# Shaping a nanobody against an excisionase-family DNA binding domain

A tryptophan, the bulkiest of the amino acids, sits in a helix toward the C-terminal end of our target, among a mixture of greasy and charged residues. The target was the DNA binding domain of an excisionase-family protein from Faecalibacterium, and the binder was a nanobody. All structures and binding changes described here came from computer prediction, not from experiment.

Target sequence: MIIHEEPSPNSVSSPVSTAKDSRCYTVEDLMEMLLLSRPTVYRLLKQNEFRWFKVSGAYRISKASFEAWLNDGTVERNPAV

Starting nanobody: QVQLVETGGGSVQAGDSLTLSCAASERIDRINAVGWYRQVPGKEREPVAALVTARGLTNYADSVEGRFTISRDNAKNTMYLRMSSLKPEDTAVYYCAAIVLDGFGGYEIYWGQGTQVTVSS

Backbone model:
């Protein structure tokens, strides 16, 4: 926790709370945005239908590749990591 | 920006079936995922069923698998949860949720107001 909290309470509906991240989603992001269990997200990753890789043990899912897959069907396959 | 309205809750007996509806203010085929959660007083909201709309992928909580079915009707802009073989432990307030990608690498989650389901033994 940061020692100094922001004095203005964030509004519950802040539109940028999830959009401030890098160009990658996490597994937890996929679980939340798709309403899926963690095992189901791992099954999606294993299908290699969108780009992802691991950095220091954490999964990183390309936002561009994933969103293209979600909206338009089949996109580039995930390269082996 | 997406408004969700749940209907179809009510009181039923164990073993009965009930179908919940969730009408969306946006076209449901533009929503990336839809789902149902439930909450028992004093506990946190828990996921029940989800549908990734563009891909037709479904996921169910272990406690409801085989008994509940999530579906949609794009023409009516409505998502459904068909609940069969209901048990008293299914008693809860049921919420629908919608996930929309914002086009800038983020997403938003929208919640309905909830509808009560009560299952008597």

Residues are numbered sequentially along each chain, without an antibody numbering scheme. Each variant was built on, and compared with, the best design so far, called the template. The first template was the starting nanobody, which had no reliable predicted placement on the target.

## 1. A54L and A97L

A54L in CDR2 and A97L in CDR3 left predicted binding about the same. Both substitutions added hydrophobic bulk, but the nanobody still found no dependable position, and neither was kept.

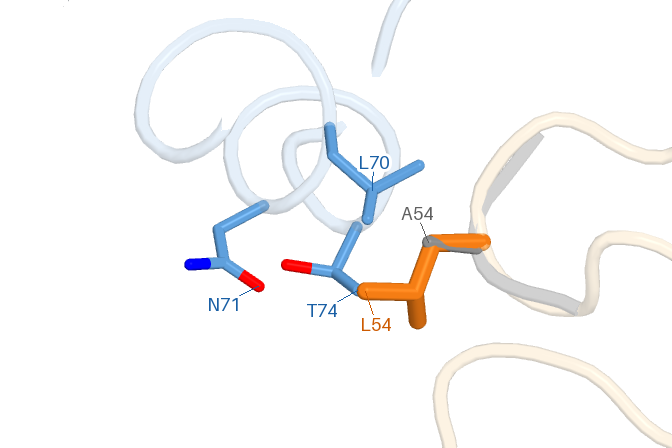
A54L near target Leu70, Asn71 and Thr74, with the old side chain in gray, the new one in orange and target residues in blue. Throughout, dashed lines are the polar contacts of just the one model drawn; the discussion ignores those that don't recur across predictions.

## 2. V52I and R55N

With V52I and R55N, both in CDR2, the variant was expected to bind much like the template. One side chain gained a carbon and the other lost its positive charge. The pose stayed uncertain, and the template was retained.

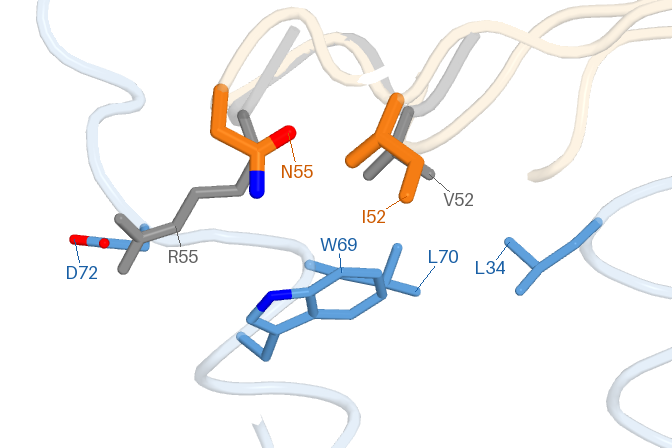
V52I and R55N near target Leu34, Trp69, Leu70 and Asp72, with the old binder laid onto the new pose.

## 3. G106M

G106M made no appreciable difference to predicted binding. It replaced a flexible CDR3 glycine with a long nonpolar side chain, but no trustworthy interface emerged and it was set aside.

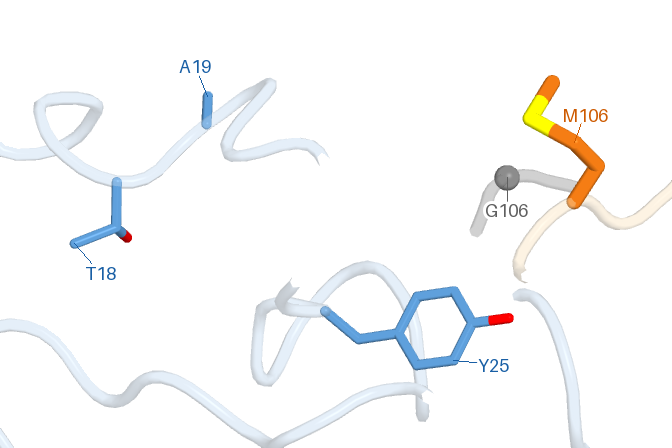
G106M near target Thr18, Ala19 and Tyr25.

## 4. N32F and G35Y

The CDR1 pair N32F and G35Y was predicted to diminish binding. Aromatic rings replaced an amide and a glycine, which may have crowded this region. That is only a guess, since neither design had a credible pose. Both were dropped.

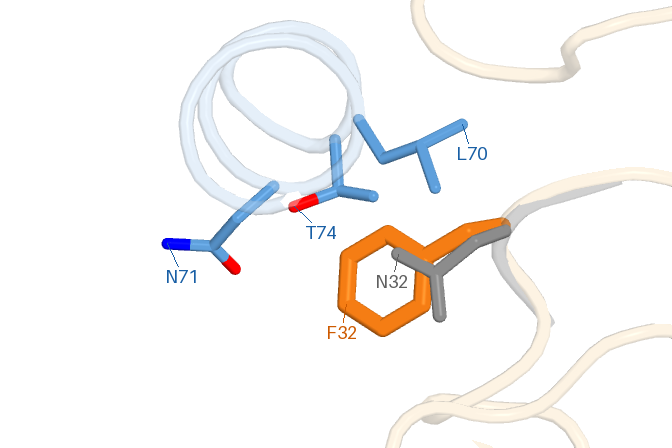
N32F near target Leu70, Asn71 and Thr74, with the old binder laid onto the new pose.

## 5. N59H and I99Q

Combining N59H in CDR2 with I99Q in CDR3 gave a variant expected to be a weaker binder. An amide became a ring, and a branched hydrocarbon became an amide. There were no dependable contacts to explain the decline, and the template stood.

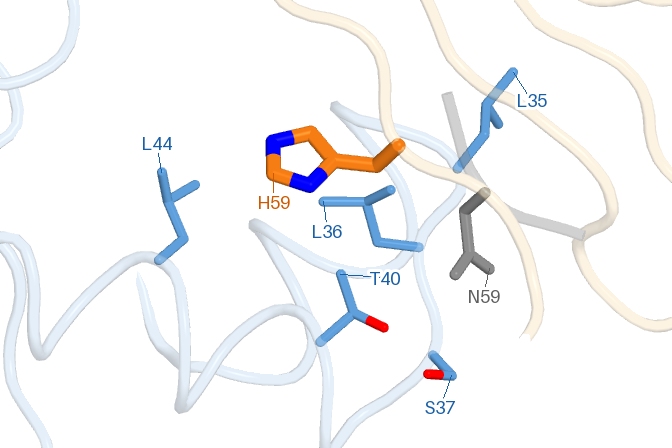
N59H near target Leu35, Leu36, Ser37, Thr40 and Leu44.

## 6. L57V and N59S

Predicted binding held level after L57V and N59S. Shortening these CDR2 side chains left the docking unresolved, so neither substitution went forward.

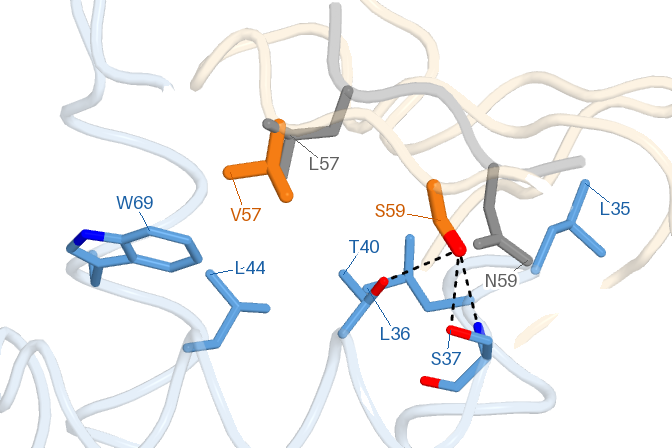
L57V and N59S near target Leu35, Leu36, Ser37 and Trp69.

## 7. G106L and I109Y

G106L and I109Y, both in CDR3, were predicted to leave binding essentially unchanged. This variant did yield contacts: binder Leu106 grazed target Tyr25, while binder Tyr109 lay against target Glu32 and hydrogen-bonded to its backbone. Plausible local contacts thus need not add up to a better design. The starting nanobody remained the template.

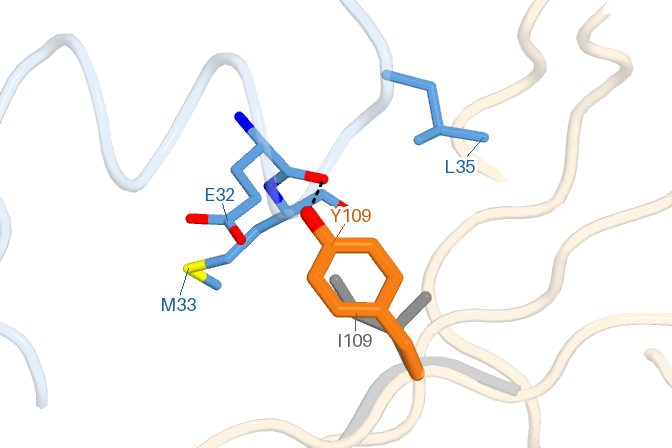
I109Y near target Glu32, Met33 and Leu35, with the old binder laid onto the new pose.

## 8. V52I and I99N

V52I in CDR2 together with I99N in CDR3 was predicted to boost binding greatly. Where the template had no settled pose, binder Ile52 now rested on target Leu34 and binder Asn99 on target Met33.

Isoleucine offers a leucine more nonpolar surface than valine does, and asparagine is a compact, polar neighbour for a helix end. Neither can be credited alone. V52I had brought no gain alongside R55N, and the longer amide of glutamine at 99 had been part of a weaker prediction, but each had a different partner. This variant became the template.

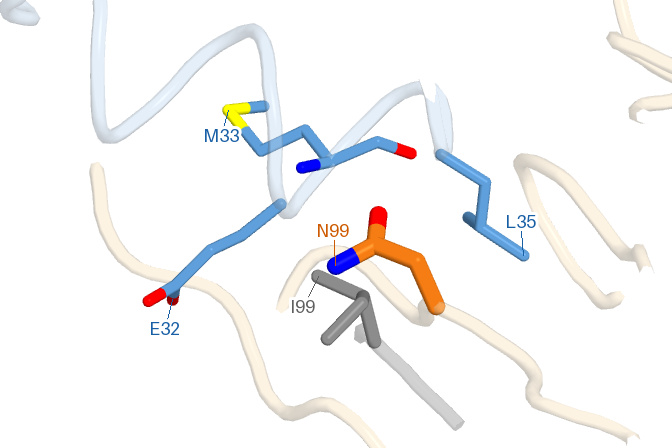
I99N near target Glu32, Met33 and Leu35.

## 9. G106D and Y107V

The variant with G106D and Y107V in CDR3 was expected to be a far weaker binder. In the template, binder Tyr107 lay against target Tyr25, Asp29, Glu32 and Met33, and hydrogen-bonded to both acids. Valine kept only Met33. Binder Gly106 had brushed target Tyr25, whereas aspartate made no lasting contact.

Binder Pro47 also lost target Leu36, and binder Gly105 lost its backbone hydrogen bond to target Lys63. New contacts, from binder Ala33 to target Leu35 and from binder Asn99 to the target's Glu32 backbone, did not compensate. Losing the tyrosine was a likely cause, though adding an acid near an acidic patch may have contributed. The pair was discarded.

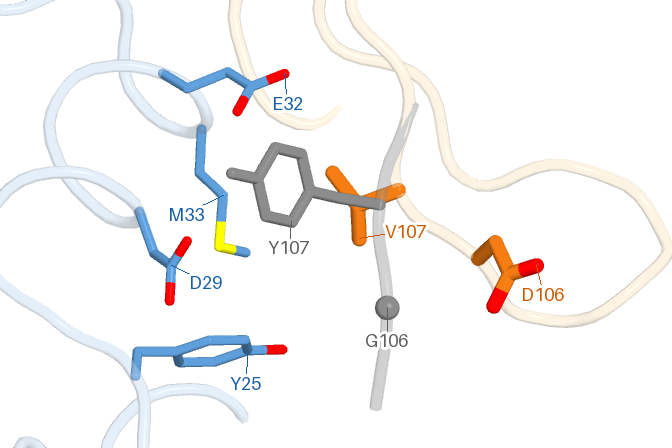
G106D and Y107V near target Tyr25, Asp29, Glu32 and Met33.

## 10. A50M and T53I

A50M and T53I, both in CDR2, produced a variant expected to be a stronger binder. Binder Ala50 had touched target Leu35, and methionine instead reached Leu34 and Leu36. Binder Thr53 had no steady partner, and isoleucine only skimmed target Arg77.

Elsewhere, binder Ile52 extended its packing to target Trp69 and Leu70, and binder Asn32 gained a hydrogen bond to target Asn71, while binder Pro47 lost target Ser37. A flexible, nonpolar methionine plausibly suited the cluster of leucines, although it was never tested alone. Both substitutions entered the template.

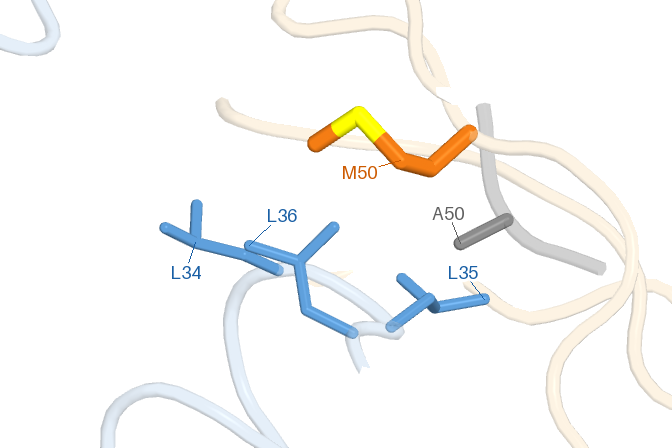
A50M near target Leu34, Leu35 and Leu36.

## 11. I52F and I109R

Predicted binding diminished sharply with I52F in CDR2 and I109R in CDR3. Binder Ile52 had nestled against target Leu34, Trp69 and Leu70, and binder Ile109 against target Glu32. The variant could no longer be placed reliably. Phenylalanine may have been too large for its site, and any attraction between arginine and glutamate did not save the pose. Either substitution could have been responsible, and neither was kept.

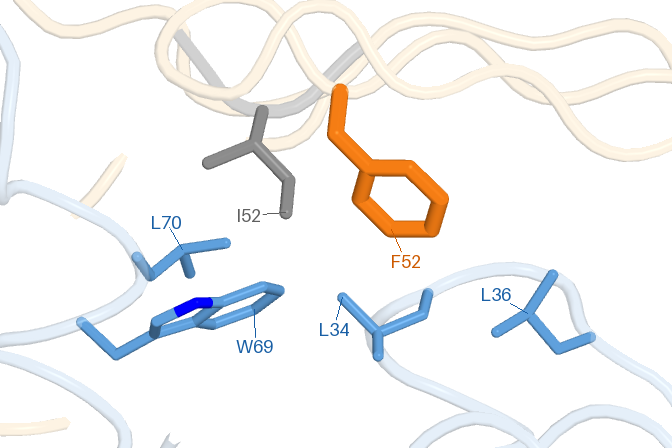
I52F near target Leu34, Leu36, Trp69 and Leu70.

## 12. Y107R

On its own, Y107R in CDR3 was predicted to diminish binding severely. The packing and hydrogen bonds of binder Tyr107 gave way to an uncertain pose. Arginine might seem a natural match for target Asp29 and Glu32, but this patch also includes Tyr25 and Met33. It apparently needed a flat ring for packing as well as a hydrogen-bond donor, so the template kept its tyrosine.

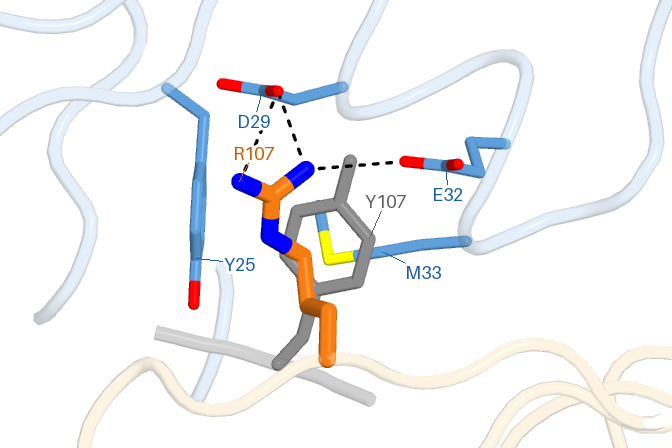
Y107R near target Tyr25, Asp29, Glu32 and Met33.

## 13. I52L and I53L

The CDR2 substitutions I52L and I53L were expected to make a weaker binder. Binder Leu52 still met target Trp69 and Leu70 but lost Leu34, and binder Leu53 gave up the faint contact with target Arg77. The hydrogen bond between binder Asn32 and target Asn71 also vanished. Leucine and isoleucine are isomers, so shape probably mattered more here than hydrophobicity. Both isoleucines stayed.

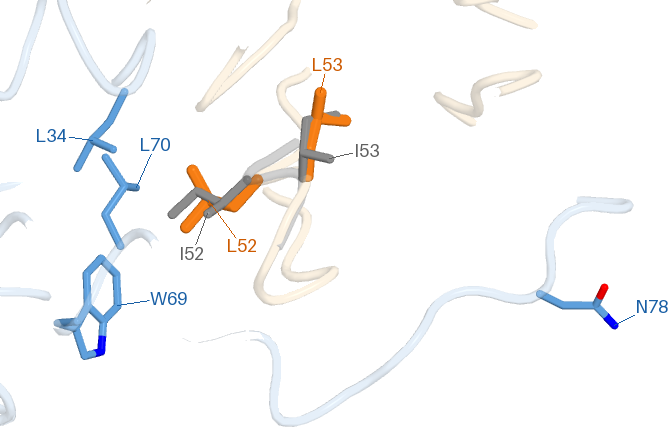
I52L and I53L near target Leu34, Trp69, Leu70 and Asn78.

## 14. G105E and Y107G

A large drop in predicted binding followed G105E and Y107G in CDR3. The template had used its Gly105 backbone to hydrogen-bond to target Lys63, and its Tyr107 to cover the patch around target Asp29. With both replaced, no convincing pose remained. Removing the ring fitted the earlier losses at 107, but the glutamate may have done harm too. The template was unchanged.

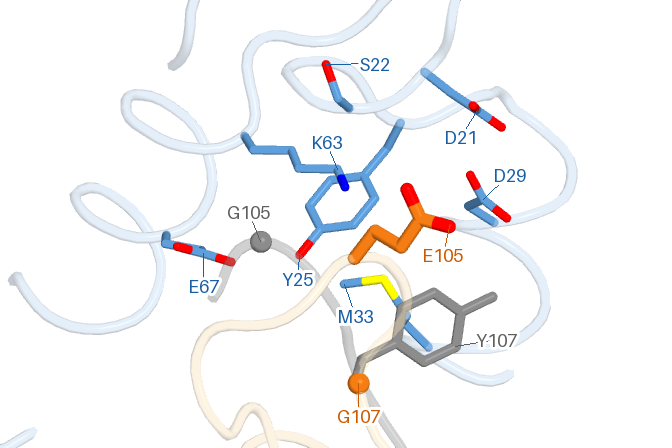
G105E and Y107G near target Tyr25, Asp29, Met33, Lys63 and Glu67.

## 15. G105D

G105D alone gave a variant expected to be a much weaker binder. Although binder Tyr107 was still present, the pose became unreliable. The bond to target Lys63 had come from the CDR3 backbone, which may require a conformation that glycine adopts most easily. An acid here might also be repelled by target Glu67. Either inference would cover the glutamate variant as well. Glycine was retained.

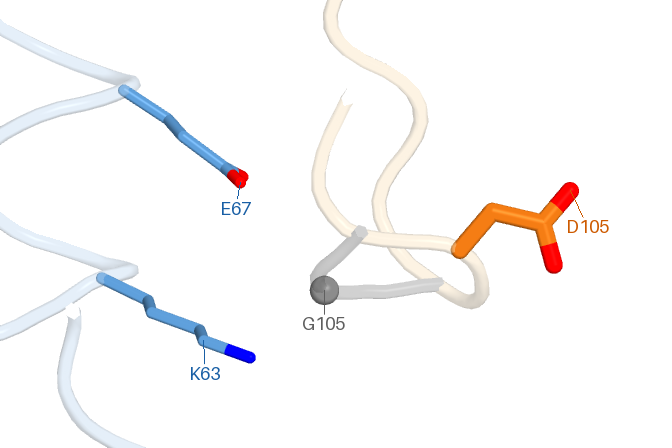
G105D near target Lys63 and Glu67, with the variant laid onto the earlier design's pose.

## 16. A33V

A33V in CDR1 was predicted to boost binding. Binder Ala33 had only lightly touched target Met33 and Leu34, whereas valine packed against Leu34 and Leu70. Binder Asn99 also gained a hydrogen bond to the backbone of target Met33. The added methyl groups probably filled spare room beside the leucines that binder Ile52 already contacted. This substitution was kept.

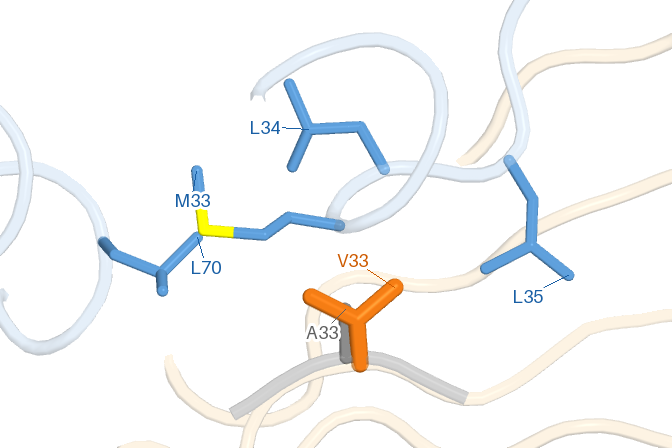
A33V near target Met33, Leu34, Leu35 and Leu70.

## What this target wants from a binder

The best design was variant 16, carrying A33V, A50M, V52I, T53I and I99N. It had a confidently modelled interface and was expected to be a far stronger binder than the starting nanobody.

Final nanobody: QVQLVETGGGSVQAGDSLTLSCAASERIDRINVVGWYRQVPGKEREPVAMLIIARGLTNYADSVEGRFTISRDNAKNTMYLRMSSLKPEDTAVYYCAANVLDGFGGYEIYWGQGTQVTVSS

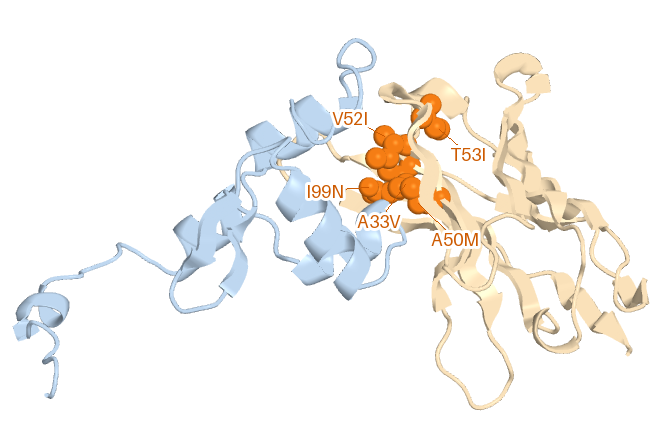
The whole final complex, with the target in pale blue, the binder in pale orange and side chains that differ from the start as orange spheres.

The predictions favored well-fitted nonpolar side chains over the target's Leu34, Leu35, Leu36, Trp69 and Leu70. Binder Val33, Met50 and Ile52 supplied them, supported by framework Tyr37 and Pro47 and by Leu101 in CDR3.

Around this core, the models favored binder Tyr107 on target Tyr25, Asp29, Glu32 and Met33, and binder Gly105 with its backbone facing target Lys63. Compact amides served at binder Asn99, bonding to the target's Met33 backbone, and at Asn32, bonding to target Asn71. Binder Arg55 formed a salt bridge with target Glu49 and a hydrogen bond to the Trp69 backbone, though its contribution was never isolated.

The predictions argued most clearly against replacing binder Tyr107 or putting an acid at 105. Phenylalanine and leucine at 52 were also disfavored, although only in paired substitutions. Above all, they discouraged trading a well-fitting residue for a charged one merely because an opposite charge lay nearby.